# Designing a nanobody against a frog CARD protein

An arginine stands out at this site, set in a helix near the end of the target chain among oily and acidic neighbours. The target is a CARD domain-containing protein from Eleutherodactylus coqui, possibly just one domain of it, and the binder is a 114-residue nanobody. Every structure and every verdict on binding here is computed, not measured.

Target sequence: MISYCFLFIFTEKMQDLASATQRLSLREVSCGLSQHHSNHFLDIHLGDLTRLITMVAPVLDDLLPQKLISHEQYHNVHKEKSTEKQMRALYDCTSCLRDVDKDKVIKALRRHNPSSRIWELDSL

Starting nanobody: QVQLVETGGGLVQPGGSLRLSCTASGFTVGDYLMTWYRQAPGKQRELVAVIIAGSDITNYTDSVRGRFTISRDNTKNMVYLQMNSLKPEDTAVYYCNVFGDDSWGQGTQVTVSS

The two are predicted to dock like this:
Amino acid sequence: MISYCFLFIFTEKMQDLASATQRLSLREVSCGLSQHHSNHFLDIHLGDLTRLITMVAPVLDDLLPQKLISHEQYHNVHKEKSTEKQMRALYDCTSCLRDVDKDKVIKALRRHNPSSRIWELDSL
Amino acid sequence: QVQLVETGGGLVQPGGSLRLSCTASGFTVGDYLMTWYRQAPGKQRELVAVIIAGSDITNYTDSVRGRFTISRDNTKNMVYLQMNSLKPEDTAVYYCNVFGDDSWGQGTQVTVSS
Repeated sequence: MISYCFLFIFTEKMQDLASATQRLSLREVSCGLSQHHSNHFLDIHLGDLTRLITMVAPVLDDLLPQKLISHEQYHNVHKEKSTEKQMRALYDCTSCLRDVDKDKVIKALRRHNPSSRIWELDSL
Repeated sequence: QVQLVETGGGLVQPGGSLRLSCTASGFTVGDYLMTWYRQAPGKQRELVAVIIAGSDITNYTDSVRGRFTISRDNTKNMVYLQMNSLKPEDTAVYYCNVFGDDSWGQGTQVTVSS
């Protein structure tokens, strides 16, 4: 499935009503089509995160009040039946964030998974 | 059977260069995050360099950045550590591993001494 966080078909603007059906929707832009180079720790180490992170639920409790995920996204991650799938779902929700907000996701992950070996990679 | 064998260590003067090699069998090095660690006498083993699975993205600890280069050759199933501008503090046994594996090979001794 294309990332639930966003699939945006970016429309340049709303035109006259007569042309509305021919426009791409501005409210849907897929972050998978982003022009960003994904050099953030969250992006490059997703595979390692899914193996090594064991506590995702309390991370969601940190992110929701910060508005980094929506209530809908919170429930969609929480309902996954394994921590691996929860981590992938969390990535889908956060992959389009700016690096400063991805830093907050990493801080929450570290707070609730402090003994994970993943943080050996962050010390580099 | 998964196996990693480190070679290429030796005695070198400060400022010199060495190239370490890691020969892997039982798995494909390109599919895993591959690492070099080092352990000086009386110290804990420390991560030195990584190369990311499926890409050529690399990273290094600060003390070796700009002097050491990790690389791999998927056709030979090997990982390398090119070590330039060597310093006495680089003296250690160097180990190659898959990140997350607690099984260590013999390592290869690097000694930097005048």

Numbering runs sequentially along each chain, without an antibody scheme. The arginine is target R117. In the starting model it forms a salt bridge with binder D102 and a hydrogen bond with framework Y37, which also bonds to target E120. Each variant is made from, and compared with, the best design so far, called the incumbent. Substitutions are always in the binder.

## 1. G30I/I52L/S55T/I57G

Binder I52 in CDR2 grazes target I44 and H45, while G30 in CDR1 and S55 and I57 in CDR2 make no lasting contact. Is G30I/I52L/S55T/I57G harmful or helpful?

Prediction: Neither, apparently, and the starting design stays. L52 rests against target I44, and the other new residues remain uninvolved. Trading one branched hydrocarbon for another probably changes little at this edge.

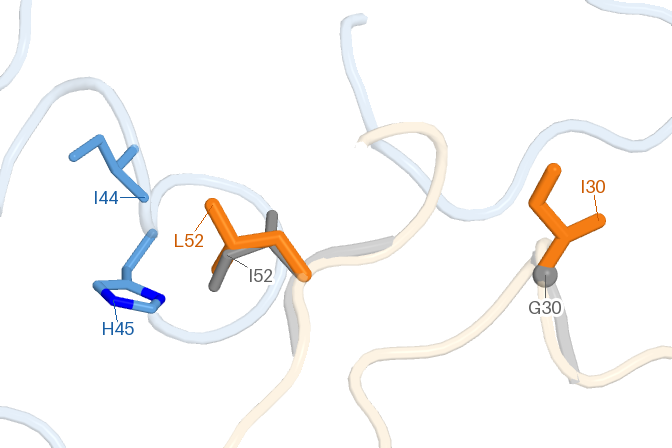
I52L and G30I near target I44 and H45, with the old binder overlaid on the new pose, old side chains gray, new ones orange and target residues blue. In every panel, a dashed line is a polar contact in that particular model; the description keeps to bonds found in a majority of the models.

## 2. G30N/I52T/A53P/I57A

Of binder G30, I52, A53 and I57, only I52 reaches the target, brushing I44 and H45. Suppose G30N/I52T/A53P/I57A is present. Would the nanobody be a poorer binder?

Prediction: Yes, a far poorer one, with no reliable placement on the target. The old contacts are too slight to explain this. Proline may distort CDR2, but no substitution is tested separately.

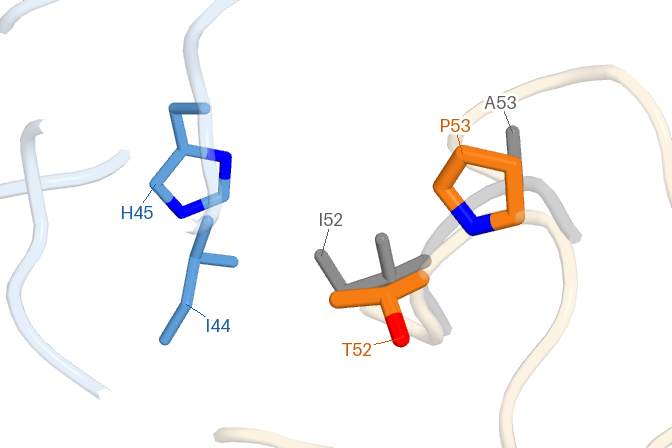
I52T and A53P beside target I44 and H45.

## 3. L33M

Binder L33 in CDR1 lies against target D48 and L121. Does L33M reduce the modelled affinity?

Prediction: No, it raises it, and this variant becomes the incumbent. M33 keeps those partners and adds target H45. Elsewhere, the backbone of binder F99 gains a hydrogen bond to target R51, and binder L47 leaves target E120. Methionine's longer, flexible side chain may fit better with the loops as they currently stand.

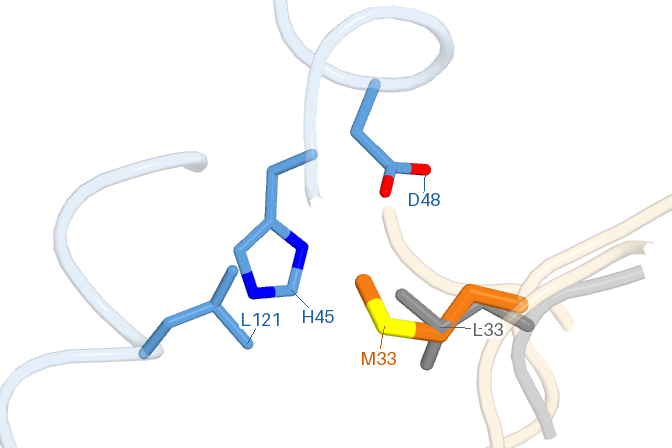
L33M with target H45, D48 and L121.

## 4. M33L/G100S

Binder M33 touches target H45, D48 and L121, and G100 in CDR3 bonds to target R117 through its backbone. Is M33L/G100S harmful or helpful?

Prediction: Harmful, apparently. L33 touches only target L121. S100 keeps the backbone bond and meets target L52, but the backbone bonds from binder F99 to target R51 and binder D101 to target R117 disappear. Giving up methionine may be the cost, though serine's share is unknown.

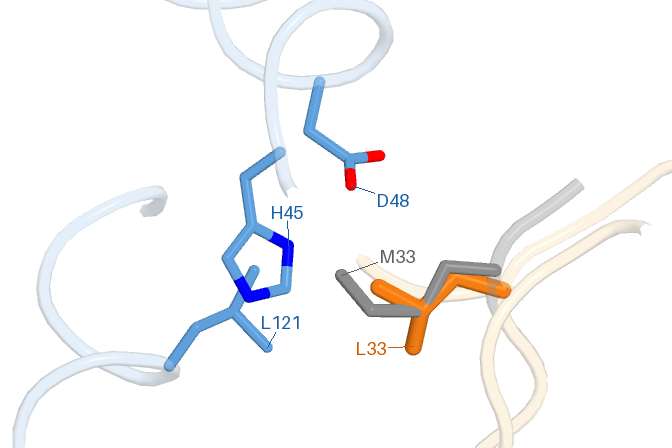
M33L with target H45, D48 and L121.

## 5. I57Y

Binder I57 has no steady partner on the target. With I57Y, would the nanobody be expected to bind more poorly?

Prediction: No, about as well as before, so the incumbent stands. Y57 reaches target I44, but binder M33 loses target H45 and binder D101 loses its backbone bond to R117. The gain and losses may cancel.

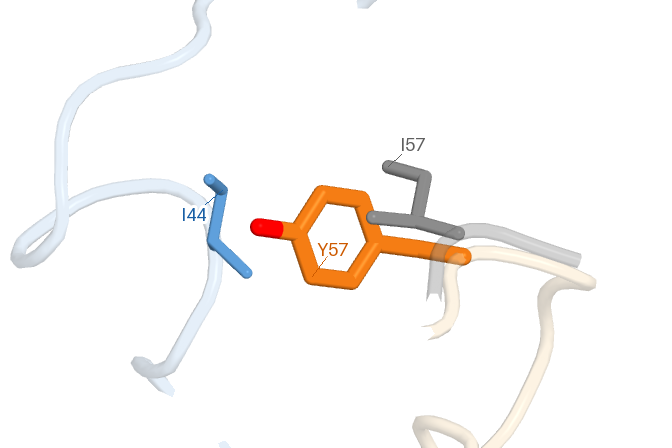
I57Y beside target I44.

## 6. M33L/I57Y

Binder M33 sits against target H45, D48 and L121, while I57 is unengaged. Does M33L/I57Y reduce the predicted affinity?

Prediction: Yes, it reduces it. Y57 again meets target I44, and L33 holds D48 and L121 without H45. Since I57Y alone is neutral, M33L is the likely cause in this setting. The H45 contact cannot be the whole explanation, because variant 5 loses it too.

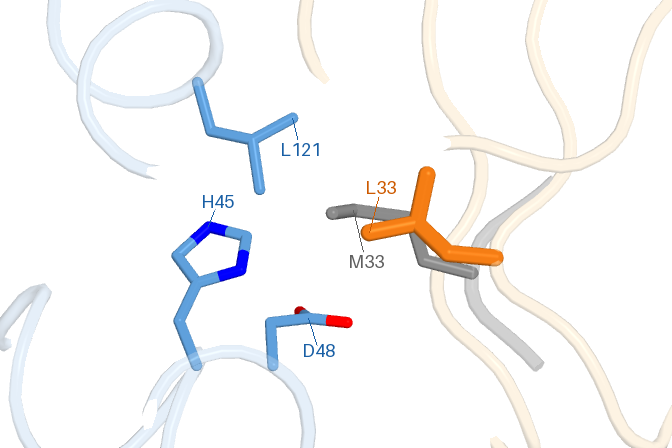
M33L among target H45, D48 and L121.

## 7. V50P/F99Y

Binder V50 in CDR2 touches target L124. F99 in CDR3 nestles among target L52, R117, I118, E120 and L121, and its backbone bonds to R51. Is V50P/F99Y harmful or helpful?

Prediction: Very harmful, apparently, and the model finds no convincing complex. Tyrosine may force a hydroxyl into a snug, partly oily pocket, and proline may disrupt the strand leading into CDR2. Either could be responsible.

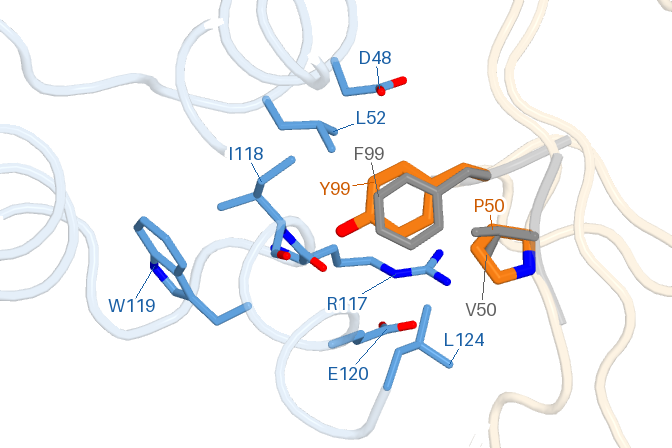
F99Y and V50P overlaid on the earlier pose, with target L52, R117, I118 and L124 among the residues drawn.

## 8. V29L/Y32S/I57Y/G100S

Binder V29 and Y32 in CDR1 make no steady contact, nor does I57, while the G100 backbone bonds to target R117. Suppose V29L/Y32S/I57Y/G100S is present. Would this be a poorer binder?

Prediction: No, a better one, and it takes over as incumbent. Y57 covers target I44 and H45, S100 leans on target R51, S32 grazes R51, and L29 stays free. Binder D31 gains a salt bridge to R51, while binder N97 and the F99 backbone bond to R117.

The binder gives up the D102 salt bridge to R117, the F99 bond to R51 and the M33 contact with H45. The loops seem to settle into a new arrangement that pairs R51 with an acid, though no single substitution can take the credit.

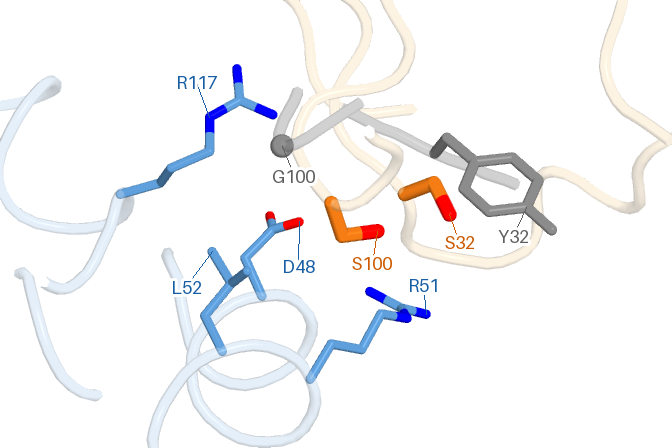
G100S and Y32S with target D48, R51, L52 and R117.

## 9. L29V/S32Y/M33L/Y57K

Binder L29 is free, S32 skims target R51, M33 touches D48 and L121, and Y57 covers I44 and H45. Does L29V/S32Y/M33L/Y57K reduce the computed affinity?

Prediction: Yes, sharply. V29 stays free, L33 keeps the same partners, Y32 presses on target R51, and K57 trades the ring's packing for a hydrogen bond to target N39. Binder D31 loses its salt bridge to R51, while the D102 bridge to R117 returns. The bulky Y32 may displace D31, and losing Y57 may add to the damage.

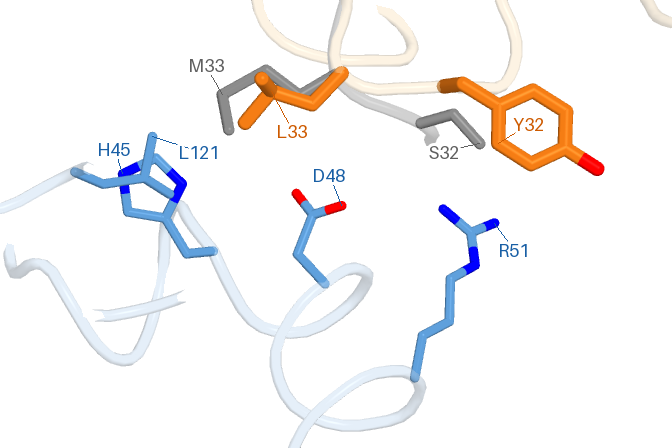
M33L and S32Y with target H45, D48, R51 and L121.

## 10. Y57G/N59A

In CDR2, binder Y57 rests on target I44 and H45, and N59 on target L124. Is Y57G/N59A harmful or helpful?

Prediction: Severely harmful, apparently, leaving no trustworthy binding position. Both side chains shrink, which probably removes support at separate edges of the site. Their individual costs are unknown.

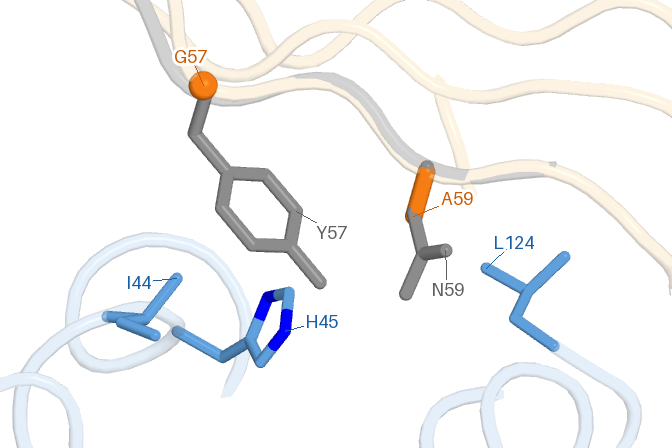
N59A and Y57G overlaid on the earlier pose, with target I44, H45 and L124.

## 11. F99S

Binder F99 is surrounded by target D48, L52, R117, I118, E120 and L121, with a backbone bond to R117. Would F99S make the nanobody a poorer binder in the model?

Prediction: Yes, a much poorer one, which cannot be docked with confidence. This lone substitution shows how much the design depends on F99. A small polar serine presumably leaves empty the space that the ring fills between the target's helices.

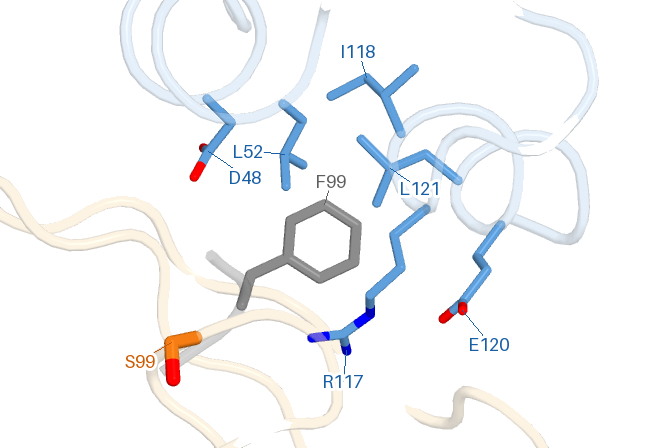
F99S overlaid on the earlier pose, among target D48, L52, R117, I118, E120 and L121.

## 12. G30S/M33L

Binder G30 has no steady partner, and M33 touches target D48 and L121. Does G30S/M33L reduce the predicted affinity?

Prediction: No, it raises it, giving a new incumbent. S30 makes no steady contact itself, but L33 packs against target H45 and L121 and bonds to D48 through its backbone. More of CDR1 engages: L29 meets target R51, D31 meets G47, and S32 hydrogen-bonds to D48.

Replacing a flexible glycine may steady the loop in a shape that suits leucine. The pair is not separated, but the preference at position 33 appears to depend on its neighbours.

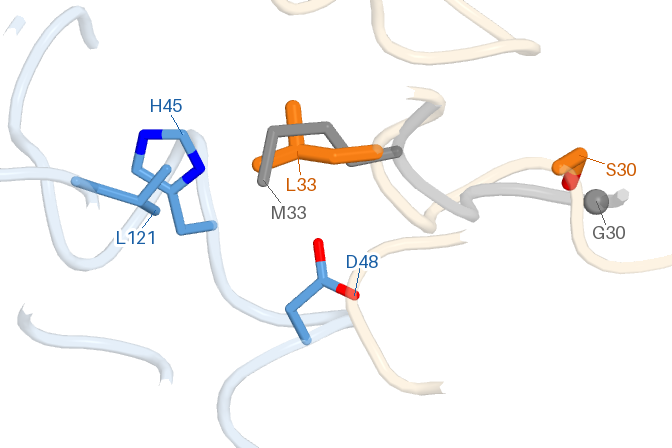
M33L and G30S with target H45, D48 and L121.

## 13. S55G

Binder S55 in CDR2 makes no lasting contact with the target. Is S55G harmful or helpful?

Prediction: Very harmful, apparently. G55 is equally uninvolved, yet binder L29 loses target R51, and D31 loses both G47 and its R51 salt bridge. Binder L33 gains packing on D48, and D102 returns to R117 with a salt bridge. No contact at position 55 explains the drop, so the effect is probably indirect, perhaps through a looser CDR2 that unsettles CDR1.

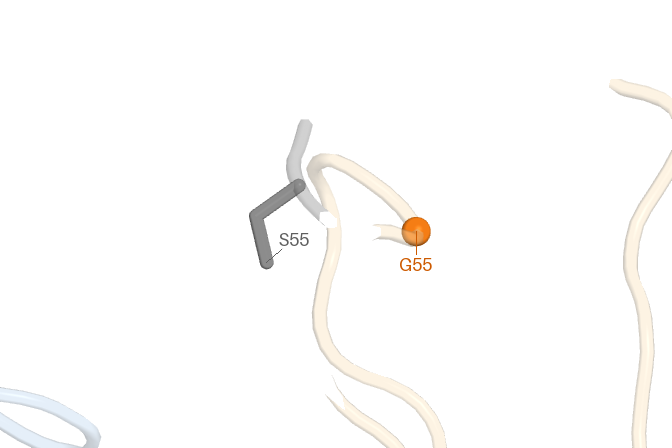
S55G, with no target residue near enough to be drawn.

## 14. L33F/N59G

Binder L33 touches target H45 and L121 and makes a backbone bond to D48, while N59 lies on target L124. Suppose L33F/N59G is present. Would the modelled binding be poorer?

Prediction: Yes, far poorer, and no dependable pose emerges. A rigid ring may be too bulky where leucine and methionine fit, and glycine removes the side chain facing L124. Either or both could matter.

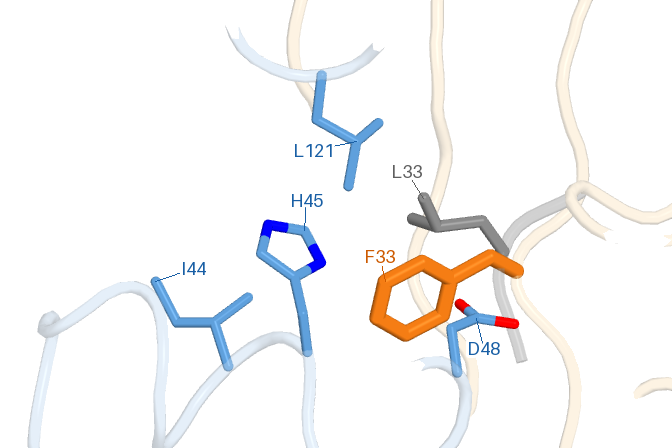
L33F overlaid on the earlier pose, with target I44, H45, D48 and L121.

## 15. S100G

Binder S100 sits against target R51 and L52. Does S100G reduce the expected affinity?

Prediction: Yes, greatly. G100 makes a backbone bond to target R117, and binder D102 regains its salt bridge there. However, binder L29 and D31 lose their hold on target R51 and G47, including the salt bridge, just as in variant 13. In this design, serine probably helps position R51 for CDR1, and the extra bonds to R117 do not compensate.

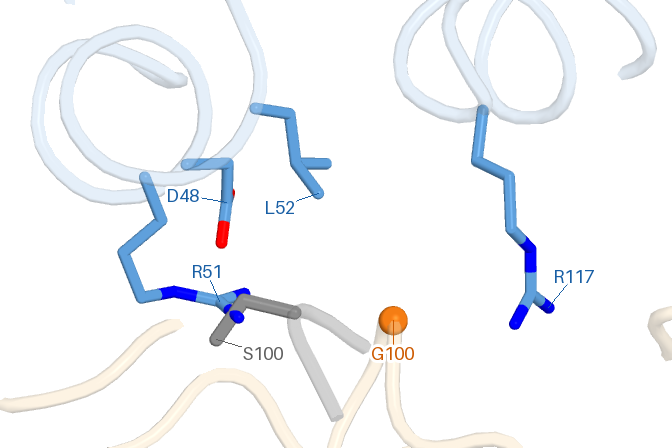
S100G with target D48, R51, L52 and R117.

## 16. L29P/I52L/D101H

Binder L29 touches target R51, I52 touches target I44, and the D101 backbone in CDR3 bonds to R117. Is L29P/I52L/D101H harmful or helpful?

Prediction: Helpful, apparently, and this variant becomes the incumbent. P29 still touches R51, binder L52 only brushes I44, and H101 keeps the backbone bond. Binder N97 loses its bond to R117. These contacts do not explain the gain. Proline may stiffen CDR1 in a useful shape, but it is not tested alone.

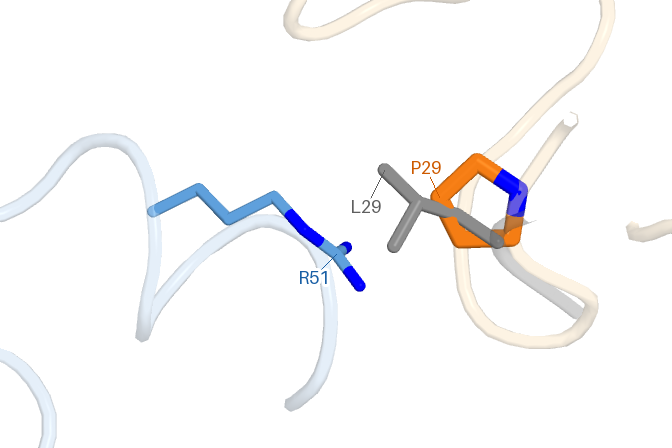
L29P beside target R51.

## 17. F99E

Binder F99 still fills the space among target D48, L52, R117, I118, E120 and L121, with its backbone bonded to R117. With F99E, would the nanobody be a poorer binder?

Prediction: Yes, a far poorer one, lacking any credible fit to the target. Although arginines are nearby, glutamate would probably bury a negative charge among hydrocarbon side chains and close to the acidic D48 and E120.

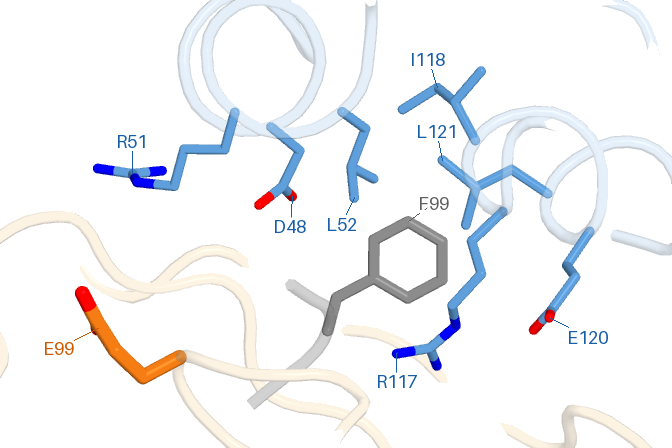
F99E overlaid on the earlier pose, among target D48, R51, L52, R117, I118, E120 and L121.

## 18. S32G/Y57N/S100I

Binder S32 hydrogen-bonds to target D48, Y57 covers I44 and H45, and S100 touches R51 and L52. Does S32G/Y57N/S100I reduce the computed affinity?

Prediction: Yes, drastically, and the binder's placement becomes uncertain. Glycine removes a hydroxyl, asparagine replaces a broad ring, and isoleucine may crowd R51. The blame cannot be divided among them.

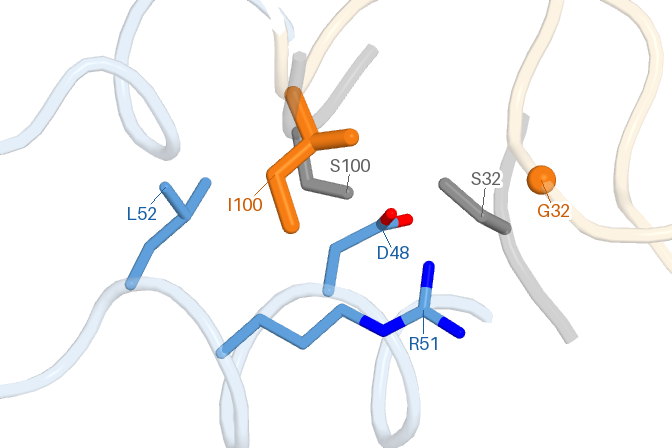
S100I and S32G overlaid on the earlier pose, with target D48, R51 and L52.

## 19. Y57I/F99L

Binder Y57 rests on target I44 and H45, while F99 touches D48, L52, R117, I118, E120 and L121. Is Y57I/F99L harmful or helpful?

Prediction: Strongly harmful, apparently. I57 makes no steady contact. L99 keeps target L52, L121 and R117, backbone bond included, but misses D48, I118 and E120. Binder P29 and D31 let go of target R51 and G47, despite gains elsewhere: binder L33 packs on D48, and N97 and the V98 backbone bond to R117. Oiliness alone seems unable to replace the reach of the rings, though their contributions are not separated.

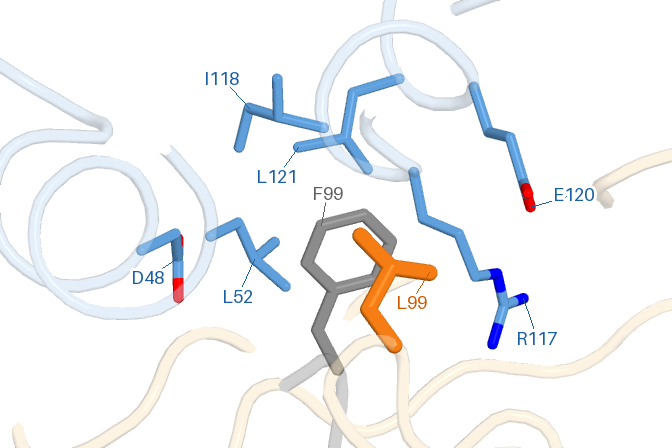
F99L among target D48, L52, R117, I118, E120 and L121.

## The resulting design

Variant 16 is the best overall, with a confidently modelled interface and far better predicted binding than the start. It carries V29P/G30S/Y32S/I52L/I57Y/G100S/D101H, and position 33 is back to leucine.

Final nanobody: QVQLVETGGGLVQPGGSLRLSCTASGFTPSDSLMTWYRQAPGKQRELVAVILAGSDYTNYTDSVRGRFTISRDNTKNMVYLQMNSLKPEDTAVYYCNVFSHDSWGQGTQVTVSS

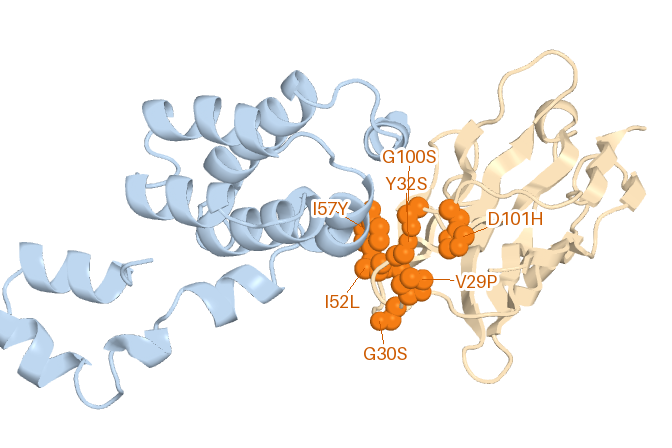
The final complex, with the target pale blue, the binder pale orange and side chains that differ from the start shown as orange spheres.

## What does this target want from a binder?

The predictions favor phenylalanine at binder position 99, filling the pocket around target L52, I118 and L121. Serine or glutamate there is very costly, and tyrosine and leucine fare badly in the combinations tried.

They also favor a CDR1 that engages target R51 and D48. Binder D31 supplies the salt bridge to R51, P29 packs against it, and the small, polar S32 bonds to D48. Position 33 suits leucine or methionine, depending on the surrounding loop. Target R117 takes hydrogen bonds from binder Y37 and the CDR3 backbone, but regaining its salt bridge with D102 repeatedly fails to offset losing the one at R51.

At the edges, the favored design lays Y57 over target I44 and H45, and L47, V50 and N59 against target L124. The predictions argue against glycine at binder positions 55 and 100 in the later designs, even though S55 has no steady target contact. More tentatively, since these changes come only in combinations, they discourage shrinking 57 and 59, adding bulk at 32, 33 or 100, and placing proline at 50 or 53.